How can a nanobody grip a surface of beta strands and loops that mixes backbone polar groups, aromatic rings and charged side chains? That is the problem posed by this DUF2914 domain-containing protein from a candidate division KSB1 bacterium. Every structure and outcome here comes from computation, not measurement.

Target: MKQLSVLALLGLALLTHSPAAAQEADSIRINRLVICTAVVDREPSGEATEFDATTPMLYCFTELDGAEGEVTHAWFQGDSLRSEVKLNKGRTGRWRTWSSKTMATEATGAWKVEVRDAAGHVLKSVHFTFGKTE

Starting nanobody: EVQLVESGGGLVQPGGSLRLSCAASGSISGIGVRAWYRQAPGKGRELVAGITNDGRIFYADSVKGRFTISRDNAKNTLYLQMNSLRPEDTAVYYCAFIRQSGWDDGPRDYWGQGTLVTVSS

This is the structural model for those sequences.
Amino acid sequence: MKQLSVLALLGLALLTHSPAAAQEADSIRINRLVICTAVVDREPSGEATEFDATTPMLYCFTELDGAEGEVTHAWFQGDSLRSEVKLNKGRTGRWRTWSSKTMATEATGAWKVEVRDAAGHVLKSVHFTFGKTE
Amino acid sequence: EVQLVESGGGLVQPGGSLRLSCAASGSISGIGVRAWYRQAPGKGRELVAGITNDGRIFYADSVKGRFTISRDNAKNTLYLQMNSLRPEDTAVYYCAFIRQSGWDDGPRDYWGQGTLVTVSS
Repeated sequence: MKQLSVLALLGLALLTHSPAAAQEADSIRINRLVICTAVVDREPSGEATEFDATTPMLYCFTELDGAEGEVTHAWFQGDSLRSEVKLNKGRTGRWRTWSSKTMATEATGAWKVEVRDAAGHVLKSVHFTFGKTE
Repeated sequence: EVQLVESGGGLVQPGGSLRLSCAASGSISGIGVRAWYRQAPGKGRELVAGITNDGRIFYADSVKGRFTISRDNAKNTLYLQMNSLRPEDTAVYYCAFIRQSGWDDGPRDYWGQGTLVTVSS
């Protein structure tokens, strides 16, 4: 009969050298969220909430803060998702990032962009109108 | 990494035509729009025409019906056919490859050196 010997120095012998650093990571927060006609030198230009239908492109600019991670800009025309842009917050602290959308002249009406975290939670949204003059 | 080189500018009389070319070299990724901009003396740089990655074409109102943008993906070349030229079209014309997104410390949009178009009698 062969004897069975098991040495269990594994998980229970692991002392609590676990670093505490990971639990201090901030969540991602949004300092600025705007729709604009351009981003120049990493800053928004032509910010507005209403845009003429002749505007060929719009940008969604975000200034993020907190932890590194993925965020998403989800562009909606009404309730219809038109574009999803995944963006990476590349460091802890303040981080500017933006996406763009080419705007067809007939894409009039109410729009929004949702900014979502990596888990898909909506952190913040911004609304704008395309193609109407008030 | 990416270099854009424009050609085809010059002096032309009102009503004339020119064709601009923009040859791109180097690795290209992350581009959302390939476009022509222009800058007249004393004015800001303005969009003239563009093509999105999914092939949608758009023009500034001032050039619709007179200018035609096109590209040859195999040659990595962007074109602007300019017909019925007016003195108001006089400008330095720039080719630009605009990134779909941007971020801190990220690469800039790509711009060519410009080619001068002068419309004068």

Numbering is sequential along each chain, not by antibody convention. Each design changes the template, the best binder so far.

## Design 1

In the binder's CDR3, G102 hydrogen-bonds to target T97 and W98, W103 rests on target W95 and T97, and D104 forms salt bridges with target R91 and R96. Do G102N, W103S and D104W leave binding unchanged?

Prediction: No, binding goes down. The pose changes, with W104 taking over the backbone pairing to target W98. Losing the salt bridges and shifting the pairing probably both cost something.

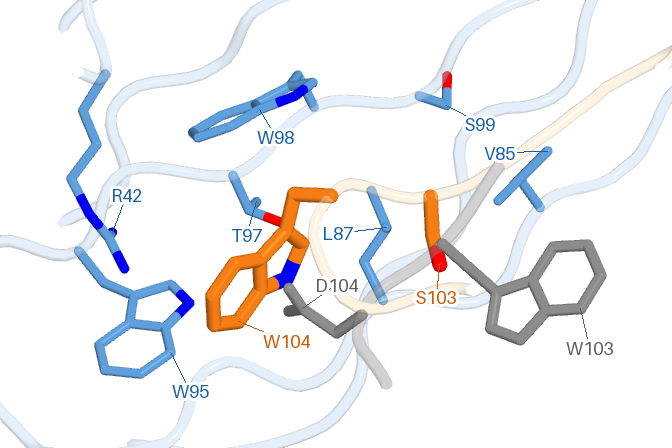
D104W and W103S near target W95, T97 and W98, with the old binder laid onto the new pose (old side chains gray, new orange, target blue). Each close-up shows one of several predicted models, with close polar atoms joined by dashes; the text follows the consensus of the predictions, so the two can differ.

## Design 2

G32V and R34K change CDR1 residues with no steady target contact, while W103S removes the ring lying on target W95 and T97. Is this an upgrade or a downgrade?

Prediction: An upgrade, and the new template. S103 still meets both residues, V32 grazes the target, and binder I98 now packs against target M57 and Y59. The large ring seems dispensable, though no single change can take the credit.

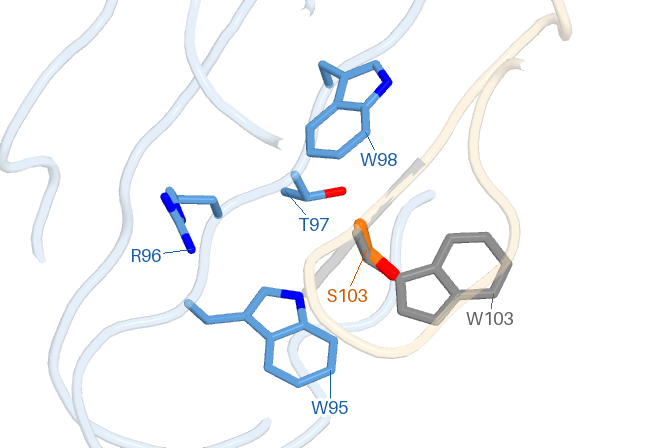
W103S beside target W95 and T97.

## Design 3

Binder S101 brushes target L87 and W98, S103 sits on target W95 and T97, and D109 hydrogen-bonds to target Y59. Is the S101H, S103T, D109Y variant a stronger binder?

Prediction: No, far weaker. No reliable pose emerges, so contacts cannot explain the drop.

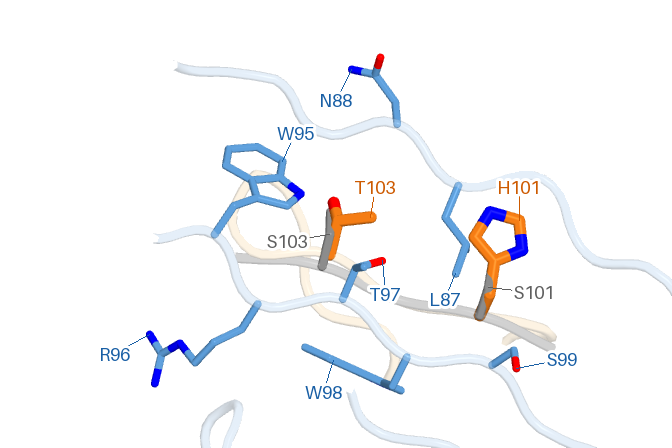
S103T and S101H near target L87, W95 and W98.

## Design 4

Binder S101 makes only glancing contacts, while D104 and D105 both pair with target R91. Do S101L, D104M and D105W make the binder stickier?

Prediction: No, less sticky. M104 loses the salt bridges and the backbone pairing with target R96. W105 lies against target W95, but hydrophobic contact seems a poor substitute for charge here.

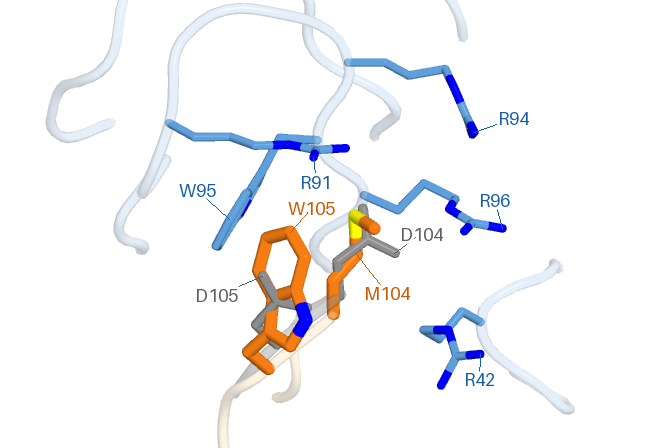
D104M and D105W near target R91, W95 and R96.

## Design 5

F58 in CDR2 covers target P56, D104 engages target R91 and R96, and D109 holds target Y59. Will the F58T, D104E, D109Y variant bind worse?

Prediction: Yes, much worse. E104 keeps the charge, but without a dependable pose we cannot tell which change hurts.

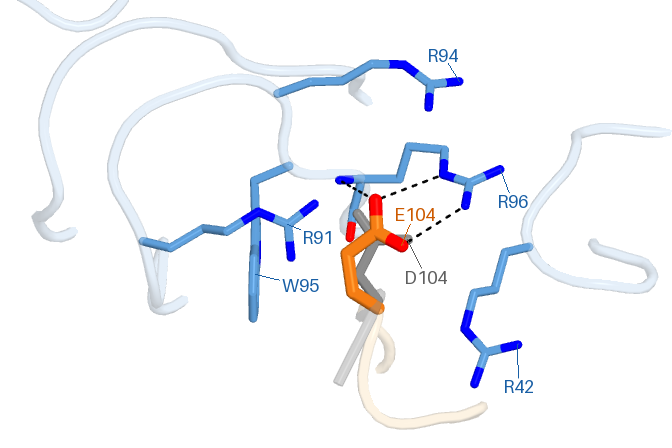
D104E near target R91 and R96.

## Design 6

Binder F58, S103 and D109 touch target P56, W95 and Y59, respectively. Do F58I, S103D and D109I leave binding unchanged?

Prediction: No, binding falls steeply. Again the pose is uncertain. Every design with this problem so far replaces D109, which makes that change a suspect.

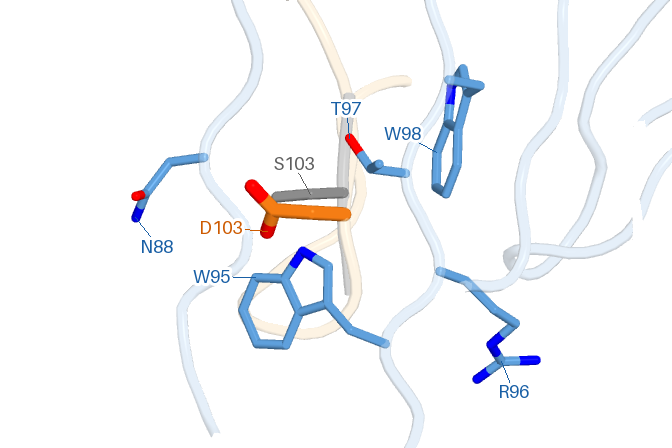
S103D near target W95 and T97.

## Design 7

Binder F58 lies on target P56, while R99 and Q100 in CDR3 bond to target S100 through their backbones. Is the F58G, R99P, Q100A variant an upgrade or a downgrade?

Prediction: An upgrade, so it becomes the template. G58 only skims target T54 and P56, while P99 and A100 keep the backbone bonds and S103 gains one to target R42. The long side chains appear unnecessary, and proline may stiffen the loop.

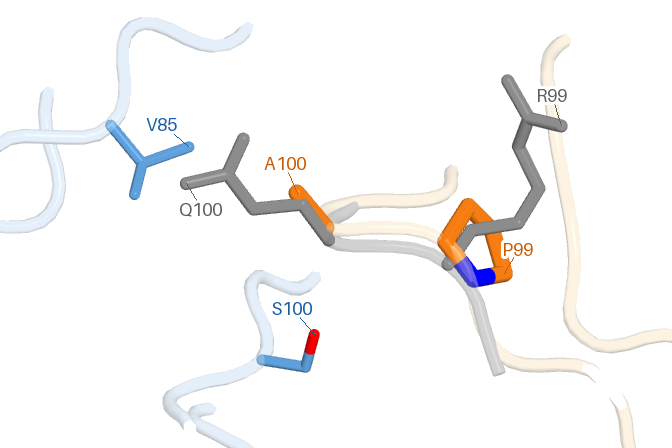
Q100A and R99P near target V85 and S100.

## Design 8

Binder I98 packs against target M57 and Y59, R108 sits near the like-charged target R42, and D109 bonds to target Y59. Is the I98V, R108W, D109I variant stronger?

Prediction: No, far weaker. All the new side chains pack against the target, but D109's hydrogen bond disappears, as do the links from S103 to target R42 and D105 to target R91. The packing apparently cannot repay those polar losses.

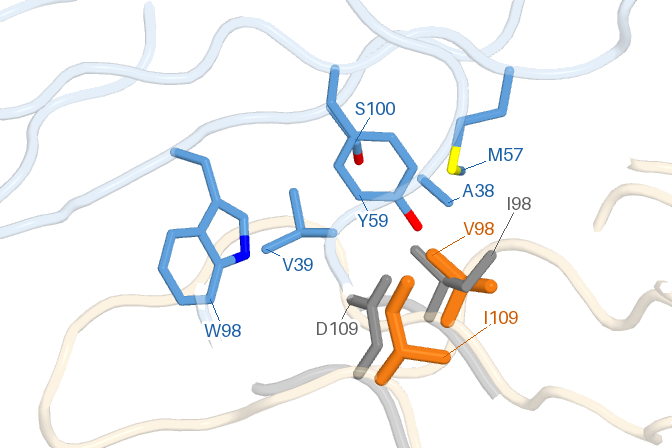
D109I and I98V near target V39, M57 and Y59.

## Design 9

G50 in CDR2 grazes target P56, A100 pairs with target S100, and D105 bridges to target R91. Do G50H, A100G and D105Y make the binder stickier?

Prediction: No, much less sticky. H50 packs against target P56 and Y105 against target W95, but the salt bridge goes, along with P99's backbone bond. Lost charge and a more flexible G100 may both contribute.

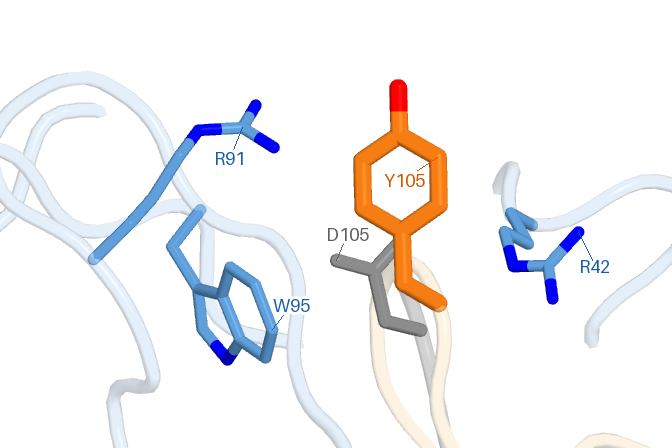
D105Y near target R91 and W95.

## Design 10

Binder G58 skims target P56, binder Y59 makes a backbone bond to target T54, and S103 meets target R42, W95 and T97. Will G58D, Y59F and S103D worsen binding?

Prediction: Yes, greatly. D103 keeps the serine's contacts, but F59 loses touch with the target and binder R56 releases target T102. The trouble may lie in CDR2.

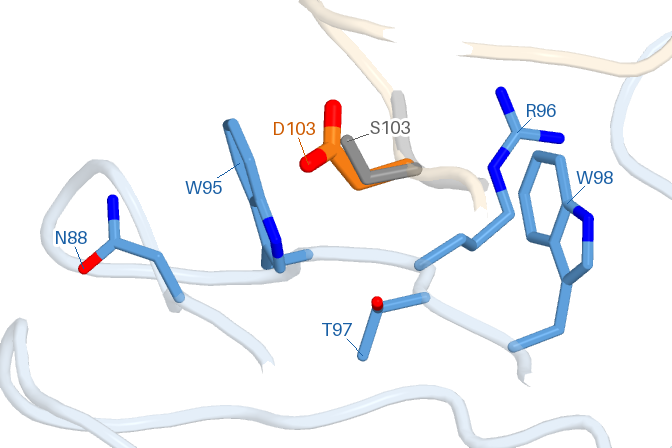
S103D beside target W95 and T97.

## Design 11

Binder G58 and Y59 face target T54, while G102 bonds to target T97 and W98. Do G58W, Y59G and G102W leave binding unchanged?

Prediction: No, binding drops sharply. The tryptophans add packing, W58 on target P56 and W102 on target R42 and W98. Yet the bonds from position 59 to target T54 and S103 to target R42 vanish, suggesting the loops sit less well.

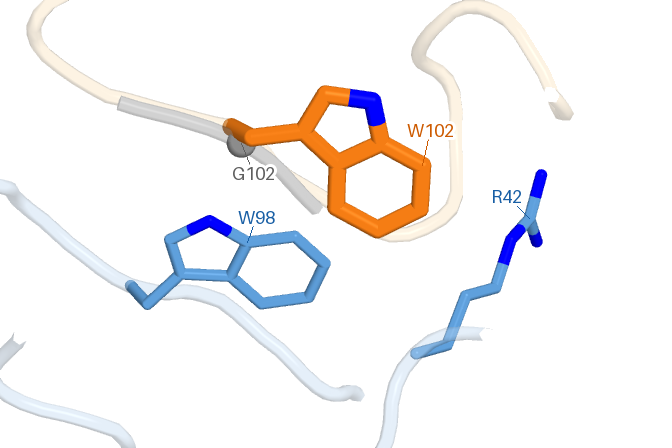
G102W beside target R42 and W98.

## Design 12

V33 in CDR1 and I98 in CDR3 both press on target M57, and D109 bonds to target Y59. Is the V33I, I98T, D109R variant an upgrade or a downgrade?

Prediction: A large downgrade, with no trustworthy pose. A more polar position 98 and a reversed charge at 109 are plausible causes, but neither is isolated.

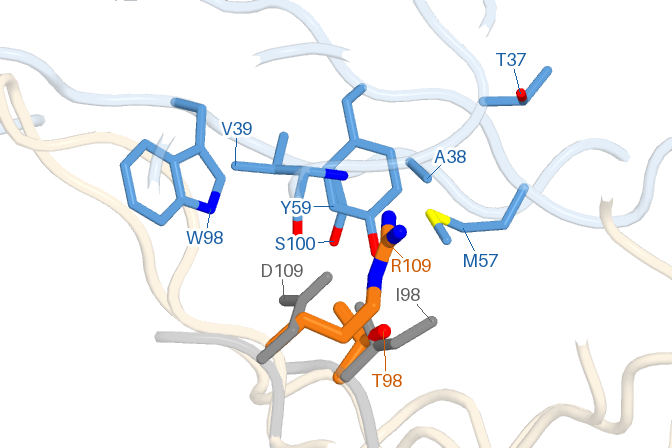
I98T and D109R near target M57 and Y59, with the variant laid onto the earlier design's pose.

## Design 13

Binder G58 and Y59 lie by target T54, and S103 rests on target W95 and T97. Is the G58S, Y59K, S103R variant stronger?

Prediction: No, weaker. R103 preserves the serine's contacts, while K59 loses the bond to target T54. Every replacement of binder Y59 loses that bond, so the tyrosine may help position CDR2.

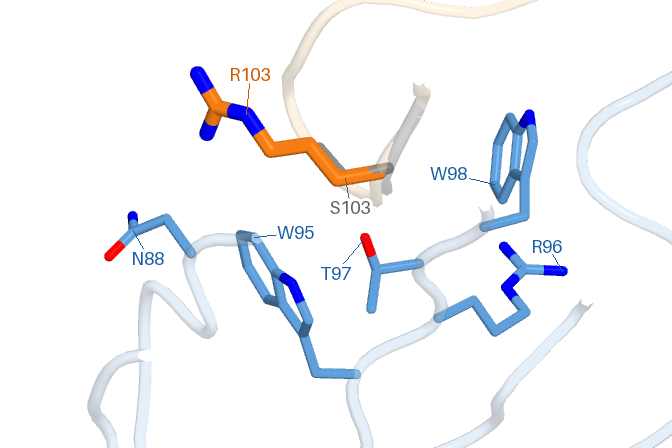
S103R beside target W95 and T97.

## Design 14

Binder V32 brushes target S100 and T102, R56 in CDR2 hydrogen-bonds to target T102 and M103, and G102 pairs with target W98. Do V32D, R56Y and G102D make the binder stickier?

Prediction: No, far less sticky. Y56 trades hydrogen bonds for packing on target P56, M103 and T105. D102 keeps its backbone bonds, but S103 releases target R42 and D109 releases target Y59. Again, lost polar contacts may outweigh added packing.

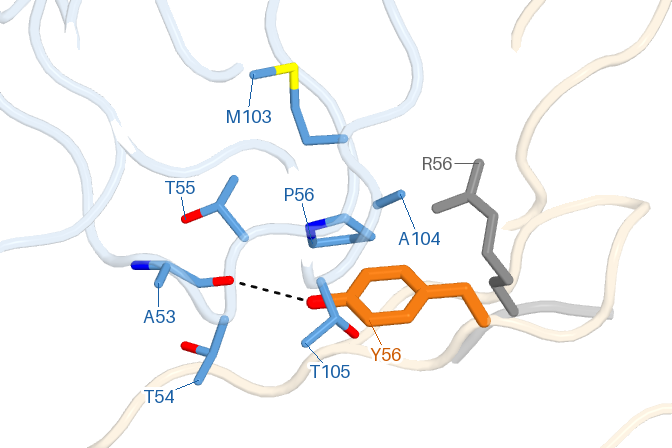
R56Y near target P56, M103 and T105.

## Design 15

G30 in CDR1 has no steady contact, G58 skims target T54 and P56, and I98 packs against target M57 and Y59. Will the G30S, G58I, I98F variant bind worse?

Prediction: No, better, and it becomes the template. S30 and I58 make no steady contact, and F98 only grazes target V39, V40 and Y59. The pose shifts, however, bringing binder V32 onto target M57, and binder T52 and R56 onto target P56. The gain probably comes from this reseating.

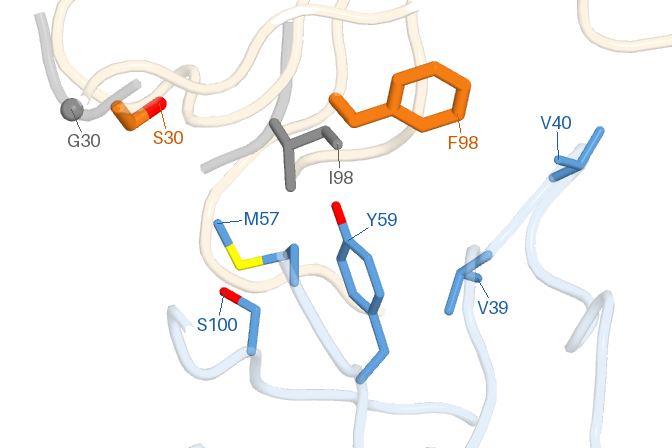
I98F and G30S, with target V39, V40, M57 and Y59.

## What this target wants

Design 15 is the best overall, predicted to bind far better than the start, with a confidently modelled interface. It carries G30S, G32V, R34K, F58I, I98F, R99P, Q100A and W103S.

Final nanobody: EVQLVESGGGLVQPGGSLRLSCAASGSISSIVVKAWYRQAPGKGRELVAGITNDGRIIYADSVKGRFTISRDNAKNTLYLQMNSLRPEDTAVYYCAFFPASGSDDGPRDYWGQGTLVTVSS

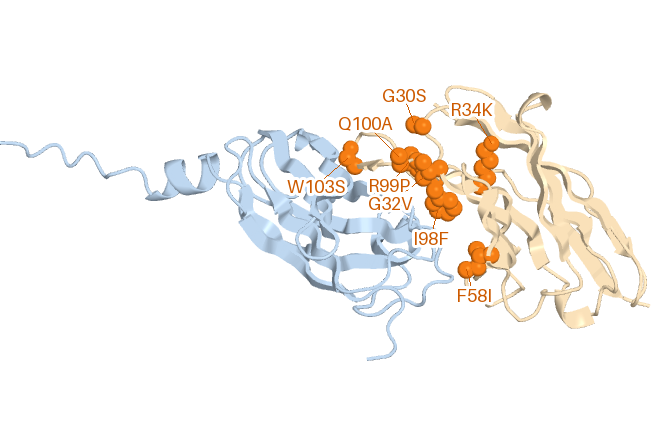
The final complex, with the target pale blue, the binder pale orange and side chains that differ from the start as orange spheres.

The predictions favor a CDR3 that pairs backbone to backbone with the target: binder A100 with target S100, G102 with W98, and D104 with R96. Small side chains suffice at binder positions 100, 102 and 103. They also favor aspartates at 104 and 105, facing the target's R91 and R96 patch, and at 109, which finally bonds to the backbone of target D41 and R42.

Around this core, binder V32 and V33 supply hydrophobic cover for target M57, and W111 does so for target V40. Binder R45 and R108 offer positive charge to target D41, while R56 bonds to the backbone of target A53 and M103.

The predictions disfavor replacing those aspartates, binder G102 or binder Y59, and trading polar bonds for bulk. Since changes always come in groups, these are recurring patterns rather than isolated effects.